Changing an antibody Fv against a Corynebacterium double-stranded beta-helix domain

The target, a double-stranded beta-helix domain from Corynebacterium: MTERSTAQHTFIPDLTSPKDVEGGRAVPQVKVEANVDGARVVRIAFQPGDVFADHKAPKPILVMGQLGRIEFTVWPGSEAEGTPEIVELTPGTAIHVPAHQLHALRSLGDAPAAATLILLTGE

The starting Fv, numbered sequentially along each chain: VH: DVQLQESGPGLVKPSQSLSLTCTVTGYSITDYYHWNWIRQFPGNKLEWMGYINYKGKTYYNPSLKSRISITRDTSKNQFFLQLNSVTTEDTATYYCAIILGARKYWGQGTLVTVSA VL: DIVLTQSPTIMSVSPGEKVTLTCSASSSVVPYFMYWYQQKPGSSPKVWIYSASDLGSGVPARFSGSGSGTSYSLTISSMEAEDAASYFCLQVEQNPFTFGGGTKLELK

Folding the sequences together gives this model.
């Protein structure tokens, strides 16, 4: 199909911003930055020591490092069973996680970190 | 499996310090979670008191900040609560817990009564 | 502080009936940071629903959670005797973390 409707582009500013900080937070900031065709773009921003605890997504996700160092943990199934795989996300790296597969993130080191999560909605 | 167990005195006099230990088995307190203290008052109201994270940094409820201290001993896989200058209003069941994520990791709780 | 208000304080339900428990927040909470806990007498609280809608480990499929912004709910599609307990919501978005006052669910 060579013809399709013209869609307005969506600009997503600075995905590397480390924080909208209020001190003492135990969890990262999570902000939906855009809903576009087939994707929801989410910024996840960490202060040192922040943990995005184990959870699942209803759709596949692509998670890209944007700032600093993030430990990404993924379990083999939908429950906290079995040996997890651990990778480090930094700028220029990404991981794909299928729908319903349990995963967690935490910041590493003493500097702020950030990741972009793209929820692959397929719609 | 991860298990948490609170221990310490059940009776404390007003103006003294309340001190509790959480002993963790089946998981290292340095590996991942935030290690919390939570209390439940008579009448069932729950209050988050604070945590020590896996790196040893502490975060406290502002209402307790001048009186609370959370520390750890990684060689014994334990973390500790100290609450100073207690009053009868500090009478509660005290729990150590992991409260984030999908898993159920709370201690049994220990009643601490503050009375003269 | 984010104040979580749960209503009703006590609810009595017959076996097989649908149950809906509510939690209202004084300001908006991202669903990821809203939790539900179940507590039976003499026991510690247990995570029942995390991130607004995901069931805790071992939680029966008759339970569900939903909500966004300032309004969240826990639903039991068909009441069972073992579901009689107190249920507390918890927000972990902002310091201090705060619990709701709880709803005691009783079997008629």
């Amino acid at each position: 199909m060579t013809e399709r409707s013209t869609a307005q582009h969506t600009f997503i500013p600075d995905l590397t911003s480390p924080k909208d900080v209020e001190g003492g937070r135990a969890v990262p900031q999570v902000k939906v930055e855009a809903n576009v065709d087939g994707a929801r773009v989410v910024r996840i921003a960490f202060q040192p020591g922040d943990v995005f605890a184990d959870h699942k997504a209803p759709k596949p996700i692509l998670v890209m490092g944007q700032l600093g160092r993030i430990e990404f943990t993924v379990w083999p199934g939908s429950e906290a069973e079995g040996t997890p795989e651990i990778v480090e996300l930094t700028p220029g790296t990404a991981i794909h996680v299928p729908a319903h597969q349990l995963h967690a993130l935490r910041s590493l080191g003493d500097a702020p970190a950030a990741a972009t999560l793209i929820l692959l909605t397929g719609e | 499996d991860v298990q948490l167990q609170e221990s310490g005195p059940g009776l404390v006099k007003p103006s003294q310090s309340l001190s509790l230990t959480c002993t963790v088995t089946g998981y290292s307190i340095t590996d991942y979670y935030h290690w919390n203290w939570i209390r439940q008052f008579p009448g069932n109201k729950l209050e988050w008191m604070g945590y020590i994270n896996y790196k040893g940094k502490t975060y406290y409820n502002p209402s307790l900040k001048s009186r609370i201290s959370i520390t750890r001993d990684t060689s014994k896989n334990q973390f500790f609560l100290q609450l100073n200058s207690v009053t009868t209003e500090d009478t509660a069941t005290y729990y150590c817990a992991i409260i984030l994520g999908a898993r159920k990791y709370w201690g049994q709780g220990t009643l601490v009564t503050v009375s003269a | 502080d984010i104040v979580l208000t749960q209503s009703p304080t006590i609810m009595s339900v017959s076996p097989g009936e649908k149950v809906t428990l509510t939690c209202s927040a004084s300001s908006s909470v991202v669903p990821y940071f809203m939790y539900w806990y179940q507590q039976k007498p003499g026991s510690s609280p247990k995570v029942w629903i995390y991130s607004a809608s995901d069931l805790g480990s071992g939680v029966p499929a008759r339970f569900s959670g939903s909500g966004s912004g300032t309004s969240y709910s826990l639903t039991i599609s068909s009441m069972e005797a073992e579901d009689a307990a107190s249920y507390f919501c918890l927000q972990v978005e902002q310091n201090p973390f705060t619990f709701g006052g709880g709803t005691k669910l009783e079997l008629k």

All structures and binding effects here were predicted by computation, and none was measured.

1. Carrying heavy-chain Tyr32Ile + light-chain Tyr32Met + light-chain Tyr35Phe, the Fv was predicted to be a much weaker binder than the starting design. Heavy-chain Tyr32 had rested against target Val51, Ala104 and Arg106, light-chain Tyr32 had met target Phe52, and light-chain Tyr35 had only grazed target Ala53. The variant could not be placed reliably, so its contacts were unknown. Giving up the broad Tyr32 rings on both chains plausibly cost surface contact.

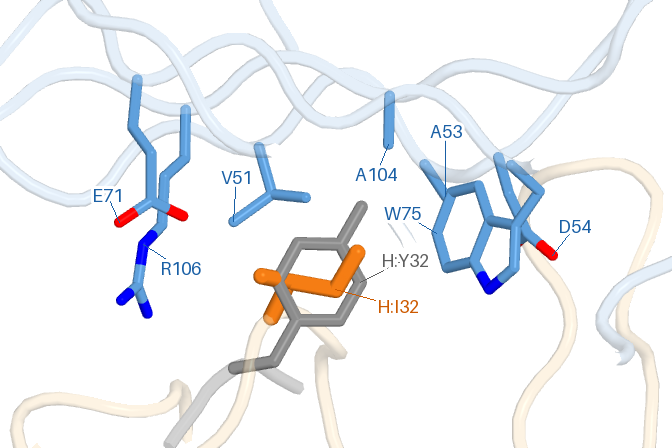
Heavy-chain Tyr32Ile near target Val51, Ala104 and Arg106, with the old side chain gray, the new one orange and the target's residues blue. The close-ups each come from a single predicted structure, whose polar contacts are dashed; the text goes by what most predictions agree on, which may be fewer bonds.

2. For the heavy-chain Leu100Arg + heavy-chain Gly101Ala + light-chain Phe33Met variant, predicted affinity declined sharply, and the start remained the current lead. Heavy-chain Leu100 and Gly101 had been at the margin of contact near target Ala53, while light-chain Phe33 had covered target Val27 and Val30. No dependable complex emerged. A charge near nonpolar residues, a stiffer CDR-H3 or the missing ring could each have been responsible.

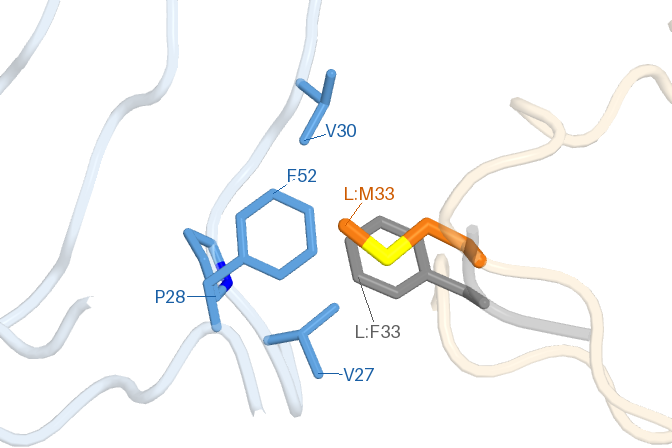
Light-chain Phe33Met beside target Val27, Pro28, Val30 and Phe52.

3. The heavy-chain Tyr54Val + light-chain Tyr32Gln variant was modelled to bind far less tightly than the current lead. Heavy-chain Tyr54 had lain against target Val51 and Arg106 and hydrogen-bonded to the backbone of target Ser107. Valine is much shorter and has no hydroxyl, and glutamine offers target Phe52 no aromatic partner. The binding geometry was uncertain, so these explanations were only inferences.

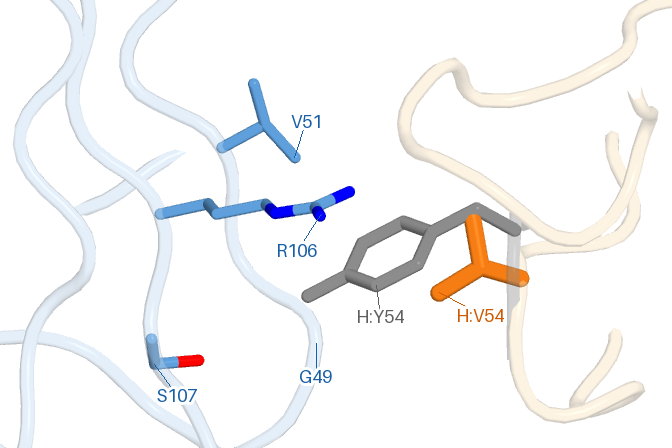
Heavy-chain Tyr54Val, laid onto the earlier design's pose, with target Val51, Arg106 and Ser107.

4. Predicted binding after heavy-chain Gly101Asp + heavy-chain Arg103Ile was much worse than that of the current lead. Arg103 had formed a salt bridge with target Asp54 and touched target Ala80, and Gly101 had sat close to the same aspartate. The new arrangement was unresolved, but removing a positive charge and adding a negative one beside an acidic residue probably worked against it.

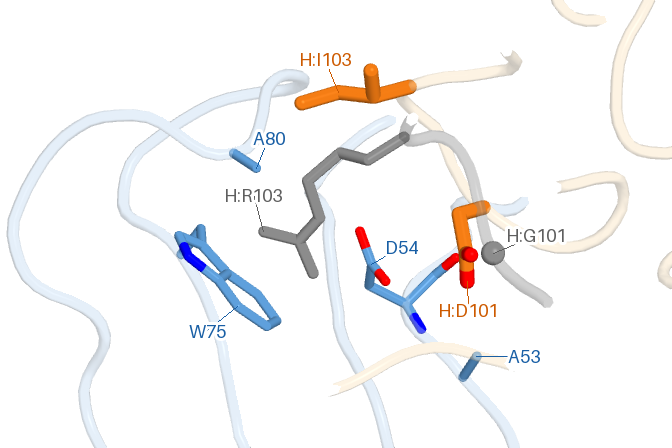
Heavy-chain Arg103Ile and Gly101Asp near target Ala53, Asp54, Trp75 and Ala80.

5. Computed binding with heavy-chain Tyr54Arg + heavy-chain Tyr59Ser + heavy-chain Arg103Tyr worsened greatly, and the model found no convincing fit. The changes removed the Tyr54 ring from target Val51 and Arg106, the Tyr59 ring from target Gly24, and the charge that had paired with target Asp54. The new Arg54 might also have been repelled by target Arg106.

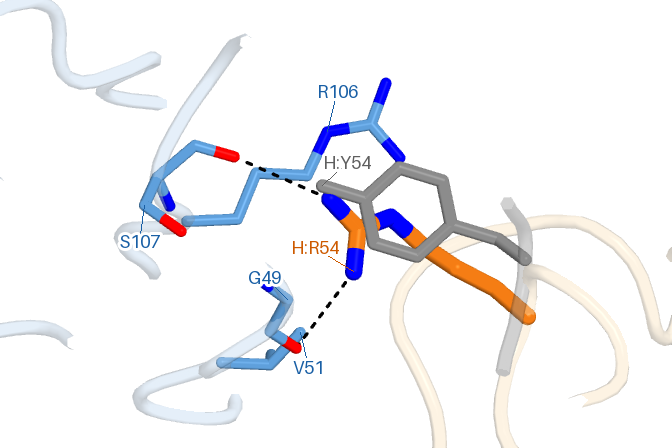
Heavy-chain Tyr54Arg with target Gly49, Val51, Arg106 and Ser107.

6. Carrying light-chain Phe33Gln + light-chain Tyr50Ile + light-chain Asn95Pro, the Fv was probably a weaker binder than the current lead, by prediction. Framework residue Tyr50 had leaned on target His55, and Asn95 had hydrogen-bonded to the backbone of target Gly24. Proline has no polar side chain for such a bond, and glutamine seemed a poor substitute for Phe33 against target Val27 and Val30. The variant's position was too uncertain to check either idea.

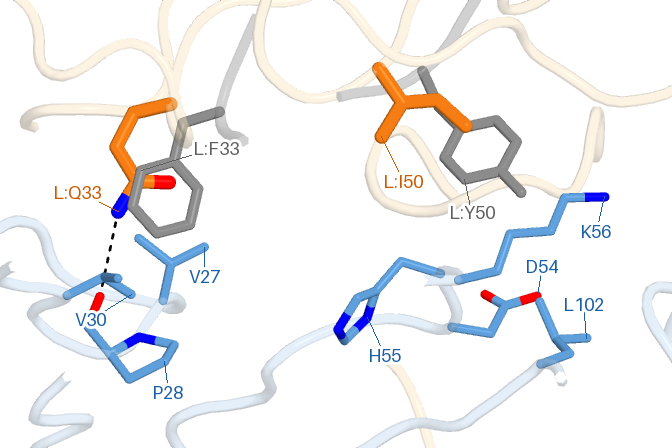
Light-chain Phe33Gln and Tyr50Ile near target Val27, Val30, Asp54 and His55.

7. For the heavy-chain His34Asn + heavy-chain Tyr54Gln + light-chain Phe33Tyr variant, modelled affinity fell steeply, again without a trustworthy structure. Heavy-chain His34 had hydrogen-bonded to the backbone of target Ala26 and touched target Val51, so both heavy-chain changes took rings away from that valine. Light-chain Tyr33 kept its ring and added a hydroxyl, but its own effect could not be separated.

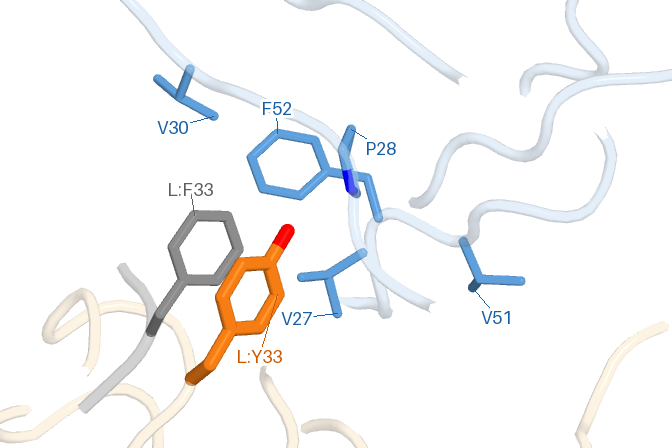
Light-chain Phe33Tyr among target Val27, Val30, Val51 and Phe52.

8. The heavy-chain Lys55Arg + heavy-chain Thr58Ile + light-chain Gly56Ala variant was predicted to bind more tightly, and it became the current lead. Heavy-chain Arg55 kept the lysine's hydrogen bond to the backbone of target Gly109 and added a salt bridge with target Asp110. Its long, branched guanidinium end can serve neighboring partners at once, which made it the likeliest contributor. The other changed positions had no lasting target contact before or after, though indirect effects were possible.

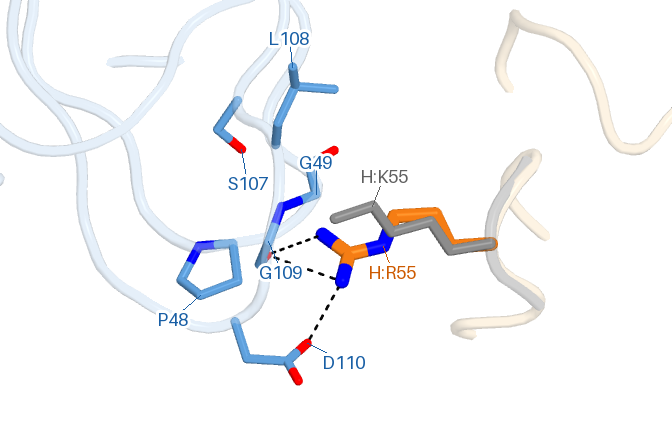
Heavy-chain Lys55Arg beside target Ser107, Leu108, Gly109 and Asp110.

9. Modelled binding after heavy-chain Tyr54Glu + heavy-chain Arg103Phe was far worse than that of the current lead. Glu54 stayed against target Arg106 and formed a salt bridge with it, but lost the tyrosine's contacts with target Val51 and Ser107. Phe103 still reached target Ala80 but could not pair with target Asp54. The new ion pair apparently did not make up for these losses.

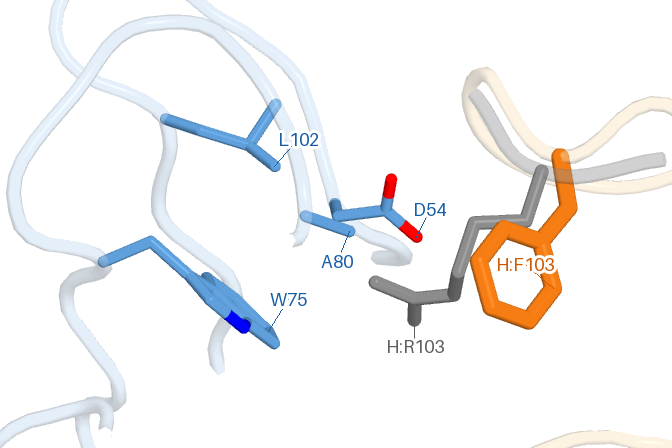
Heavy-chain Arg103Phe with target Asp54, Trp75, Ala80 and Leu102.

10. Predicted binding with heavy-chain Asp31Asn + heavy-chain Ala102Pro improved greatly, making this the current lead. Asn31 retained the backbone hydrogen bond to target Arg106, while Pro102 replaced the alanine's backbone hydrogen bond to target Asp54 with close packing. Elsewhere, heavy-chain Leu100 settled against target Val27 and light-chain Asn95 bonded to the target Gly24 backbone. Heavy-chain Arg103 left target Ala80, and light-chain Tyr50 eased away from target His55. Proline may have held CDR-H3 in a suitable shape, but neither change was tested alone.

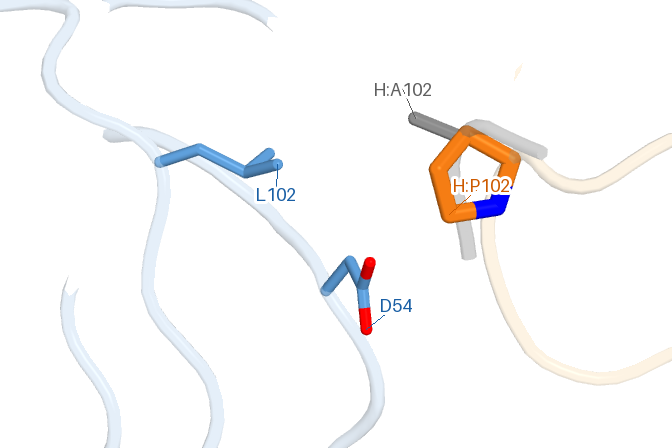
Heavy-chain Ala102Pro next to target Asp54 and Leu102.

11. Carrying heavy-chain Arg55Gly + light-chain Ser51Gly + light-chain Asn95Glu, the Fv was expected to be a weaker binder than the current lead. Heavy-chain Gly55 gave up the links to target Gly109 and Asp110, and light-chain Gly51 lost a faint contact with target His55. Light-chain Glu95 bonded to the backbone of target Arg25 and Ala26 instead of Gly24. Heavy-chain Tyr59 also shifted from target Gly24 to Arg25, and light-chain Glu93 lost its backbone bond to that arginine. Removing heavy-chain Arg55 was one plausible cost.

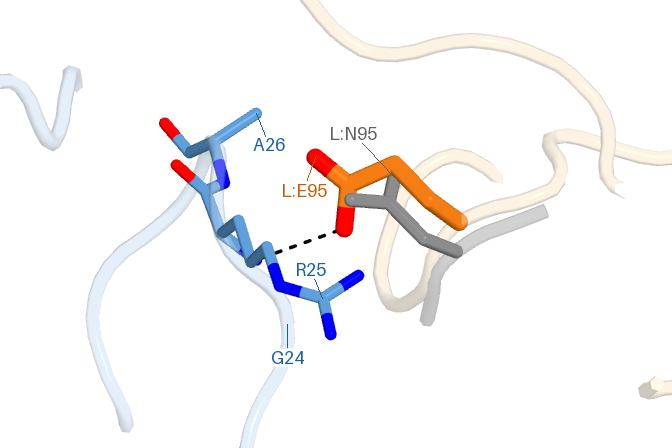
Light-chain Asn95Glu against target Gly24, Arg25 and Ala26.

12. For the heavy-chain His34Ser + light-chain Asn95Phe variant, computed affinity declined by a wide margin. Serine no longer reached target Ala26 or Val51 as the histidine had. Light-chain Phe95 lay against target Arg25 and Ala26 with a backbone bond to Gly24, and light-chain Glu93 gained a salt bridge to target Arg25 and a backbone bond to Ala26. However, heavy-chain Tyr51, Tyr59 and Leu100 lost hold of target Ala26, Gly24 and Val27, respectively. This target loop seemed to have gained light-chain contact at the heavy chain's expense.

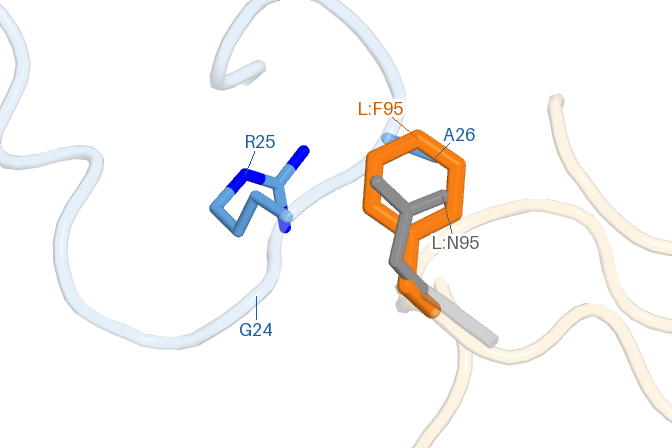
Light-chain Asn95Phe against target Gly24, Arg25 and Ala26.

13. The light-chain Phe33Leu + light-chain Tyr50Ala variant was predicted to bind much less tightly than the current lead, and its orientation could not be established. In the lead, Phe33 spanned target Val27, Val30 and Phe52, whereas Tyr50 only skimmed target Asp54, His55, Lys56 and Leu102. Leucine may have been too small for that nonpolar patch, although Tyr50 could also have been supporting nearby antibody loops.

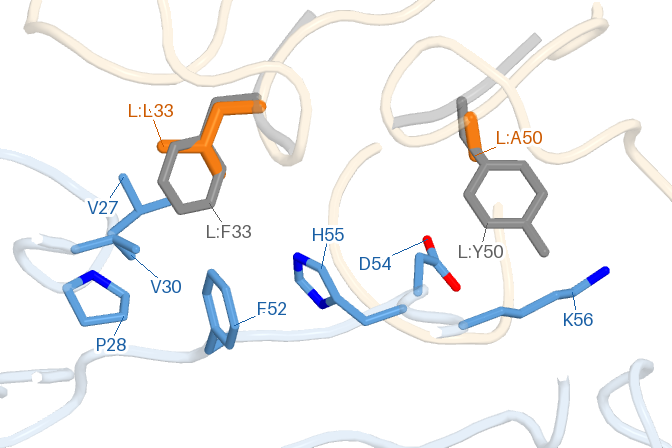
Light-chain Phe33Leu and Tyr50Ala near target Val27, Val30, Phe52 and His55.

14. Predicted binding after heavy-chain Asn31Asp + heavy-chain Arg55Lys + light-chain Asn95Gln was worse than that of the current lead. The heavy-chain reversions kept the hydrogen bonds to target Arg106 and Gly109, but the salt bridge to target Asp110 disappeared. Light-chain Gln95 touched target Gly24 and Arg25, and light-chain Tyr32 picked up target Val30. As in design 11, heavy-chain Tyr59 left target Gly24 and light-chain Glu93 lost its bond to target Arg25, so either the missing bridge or this rearrangement could have mattered.

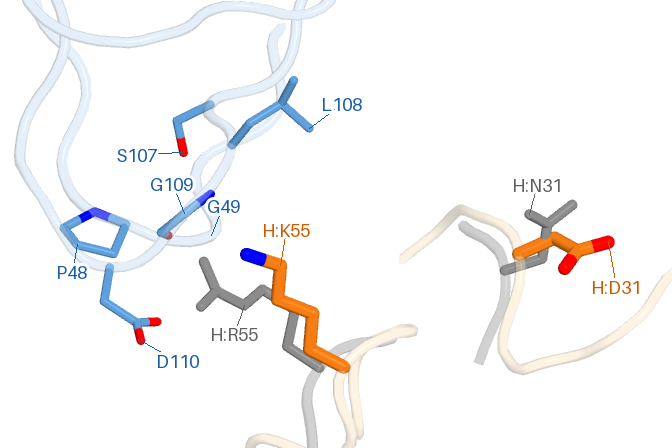
Heavy-chain Arg55Lys and Asn31Asp, with target Ser107, Gly109 and Asp110.

15. Modelled binding with heavy-chain Ile99Leu + light-chain Glu93Asp improved, and both changes were kept. Light-chain Asp93 preserved the backbone hydrogen bond to target Arg25 and added a salt bridge with it, perhaps because the shorter side chain placed its charge better. Heavy-chain position 99 made no persistent target contact with either residue, so any contribution from it was probably indirect.

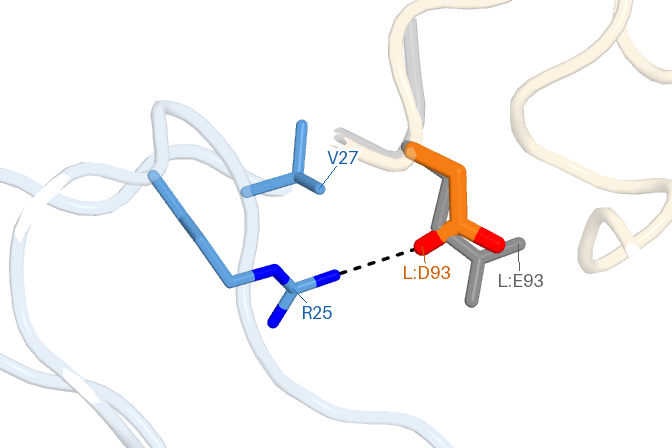
Light-chain Glu93Asp beside target Arg25 and Val27.

Design 15 was the best overall, with a confidently modelled interface and far better predicted binding than the start. It carried heavy-chain Asp31Asn + Lys55Arg + Thr58Ile + Ile99Leu + Ala102Pro and light-chain Gly56Ala + Glu93Asp.

Its sequence: VH: DVQLQESGPGLVKPSQSLSLTCTVTGYSITNYYHWNWIRQFPGNKLEWMGYINYRGKIYYNPSLKSRISITRDTSKNQFFLQLNSVTTEDTATYYCAILLGPRKYWGQGTLVTVSA VL: DIVLTQSPTIMSVSPGEKVTLTCSASSSVVPYFMYWYQQKPGSSPKVWIYSASDLASGVPARFSGSGSGTSYSLTISSMEAEDAASYFCLQVDQNPFTFGGGTKLELK

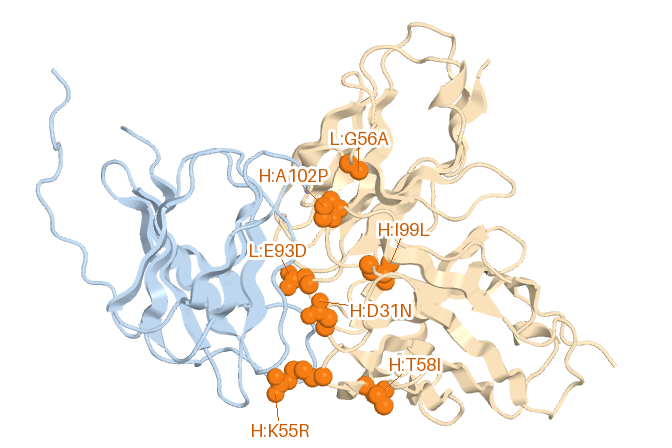
The whole final complex, with the target pale blue, the binder pale orange and the side chains that differ from the start as orange spheres.

The predictions favored keeping ring-bearing side chains across the interface: heavy-chain Tyr32, His34 and Tyr54 around target Val51 and Arg106, and light-chain Tyr32 and Phe33 over target Phe52, Val27 and Val30. Heavy-chain Tyr51 and Tyr59 and light-chain Phe97, together with the small amide of light-chain Asn95, held the target's Gly24 to Ala26 loop.

They also favored complementary charges, with heavy-chain Arg103 facing target Asp54, heavy-chain Arg55 facing target Asp110 and light-chain Asp93 facing target Arg25. The largest gain came with heavy-chain Asn31 and Pro102 together.

Designs that replaced light-chain Phe33 or Asn95, or heavy-chain His34, Tyr54 or Arg103, all had weaker predicted binding, even when new salt bridges appeared. Because every design combined changes, no position was proven essential, but the predictions favored adding contacts while leaving those residues in place.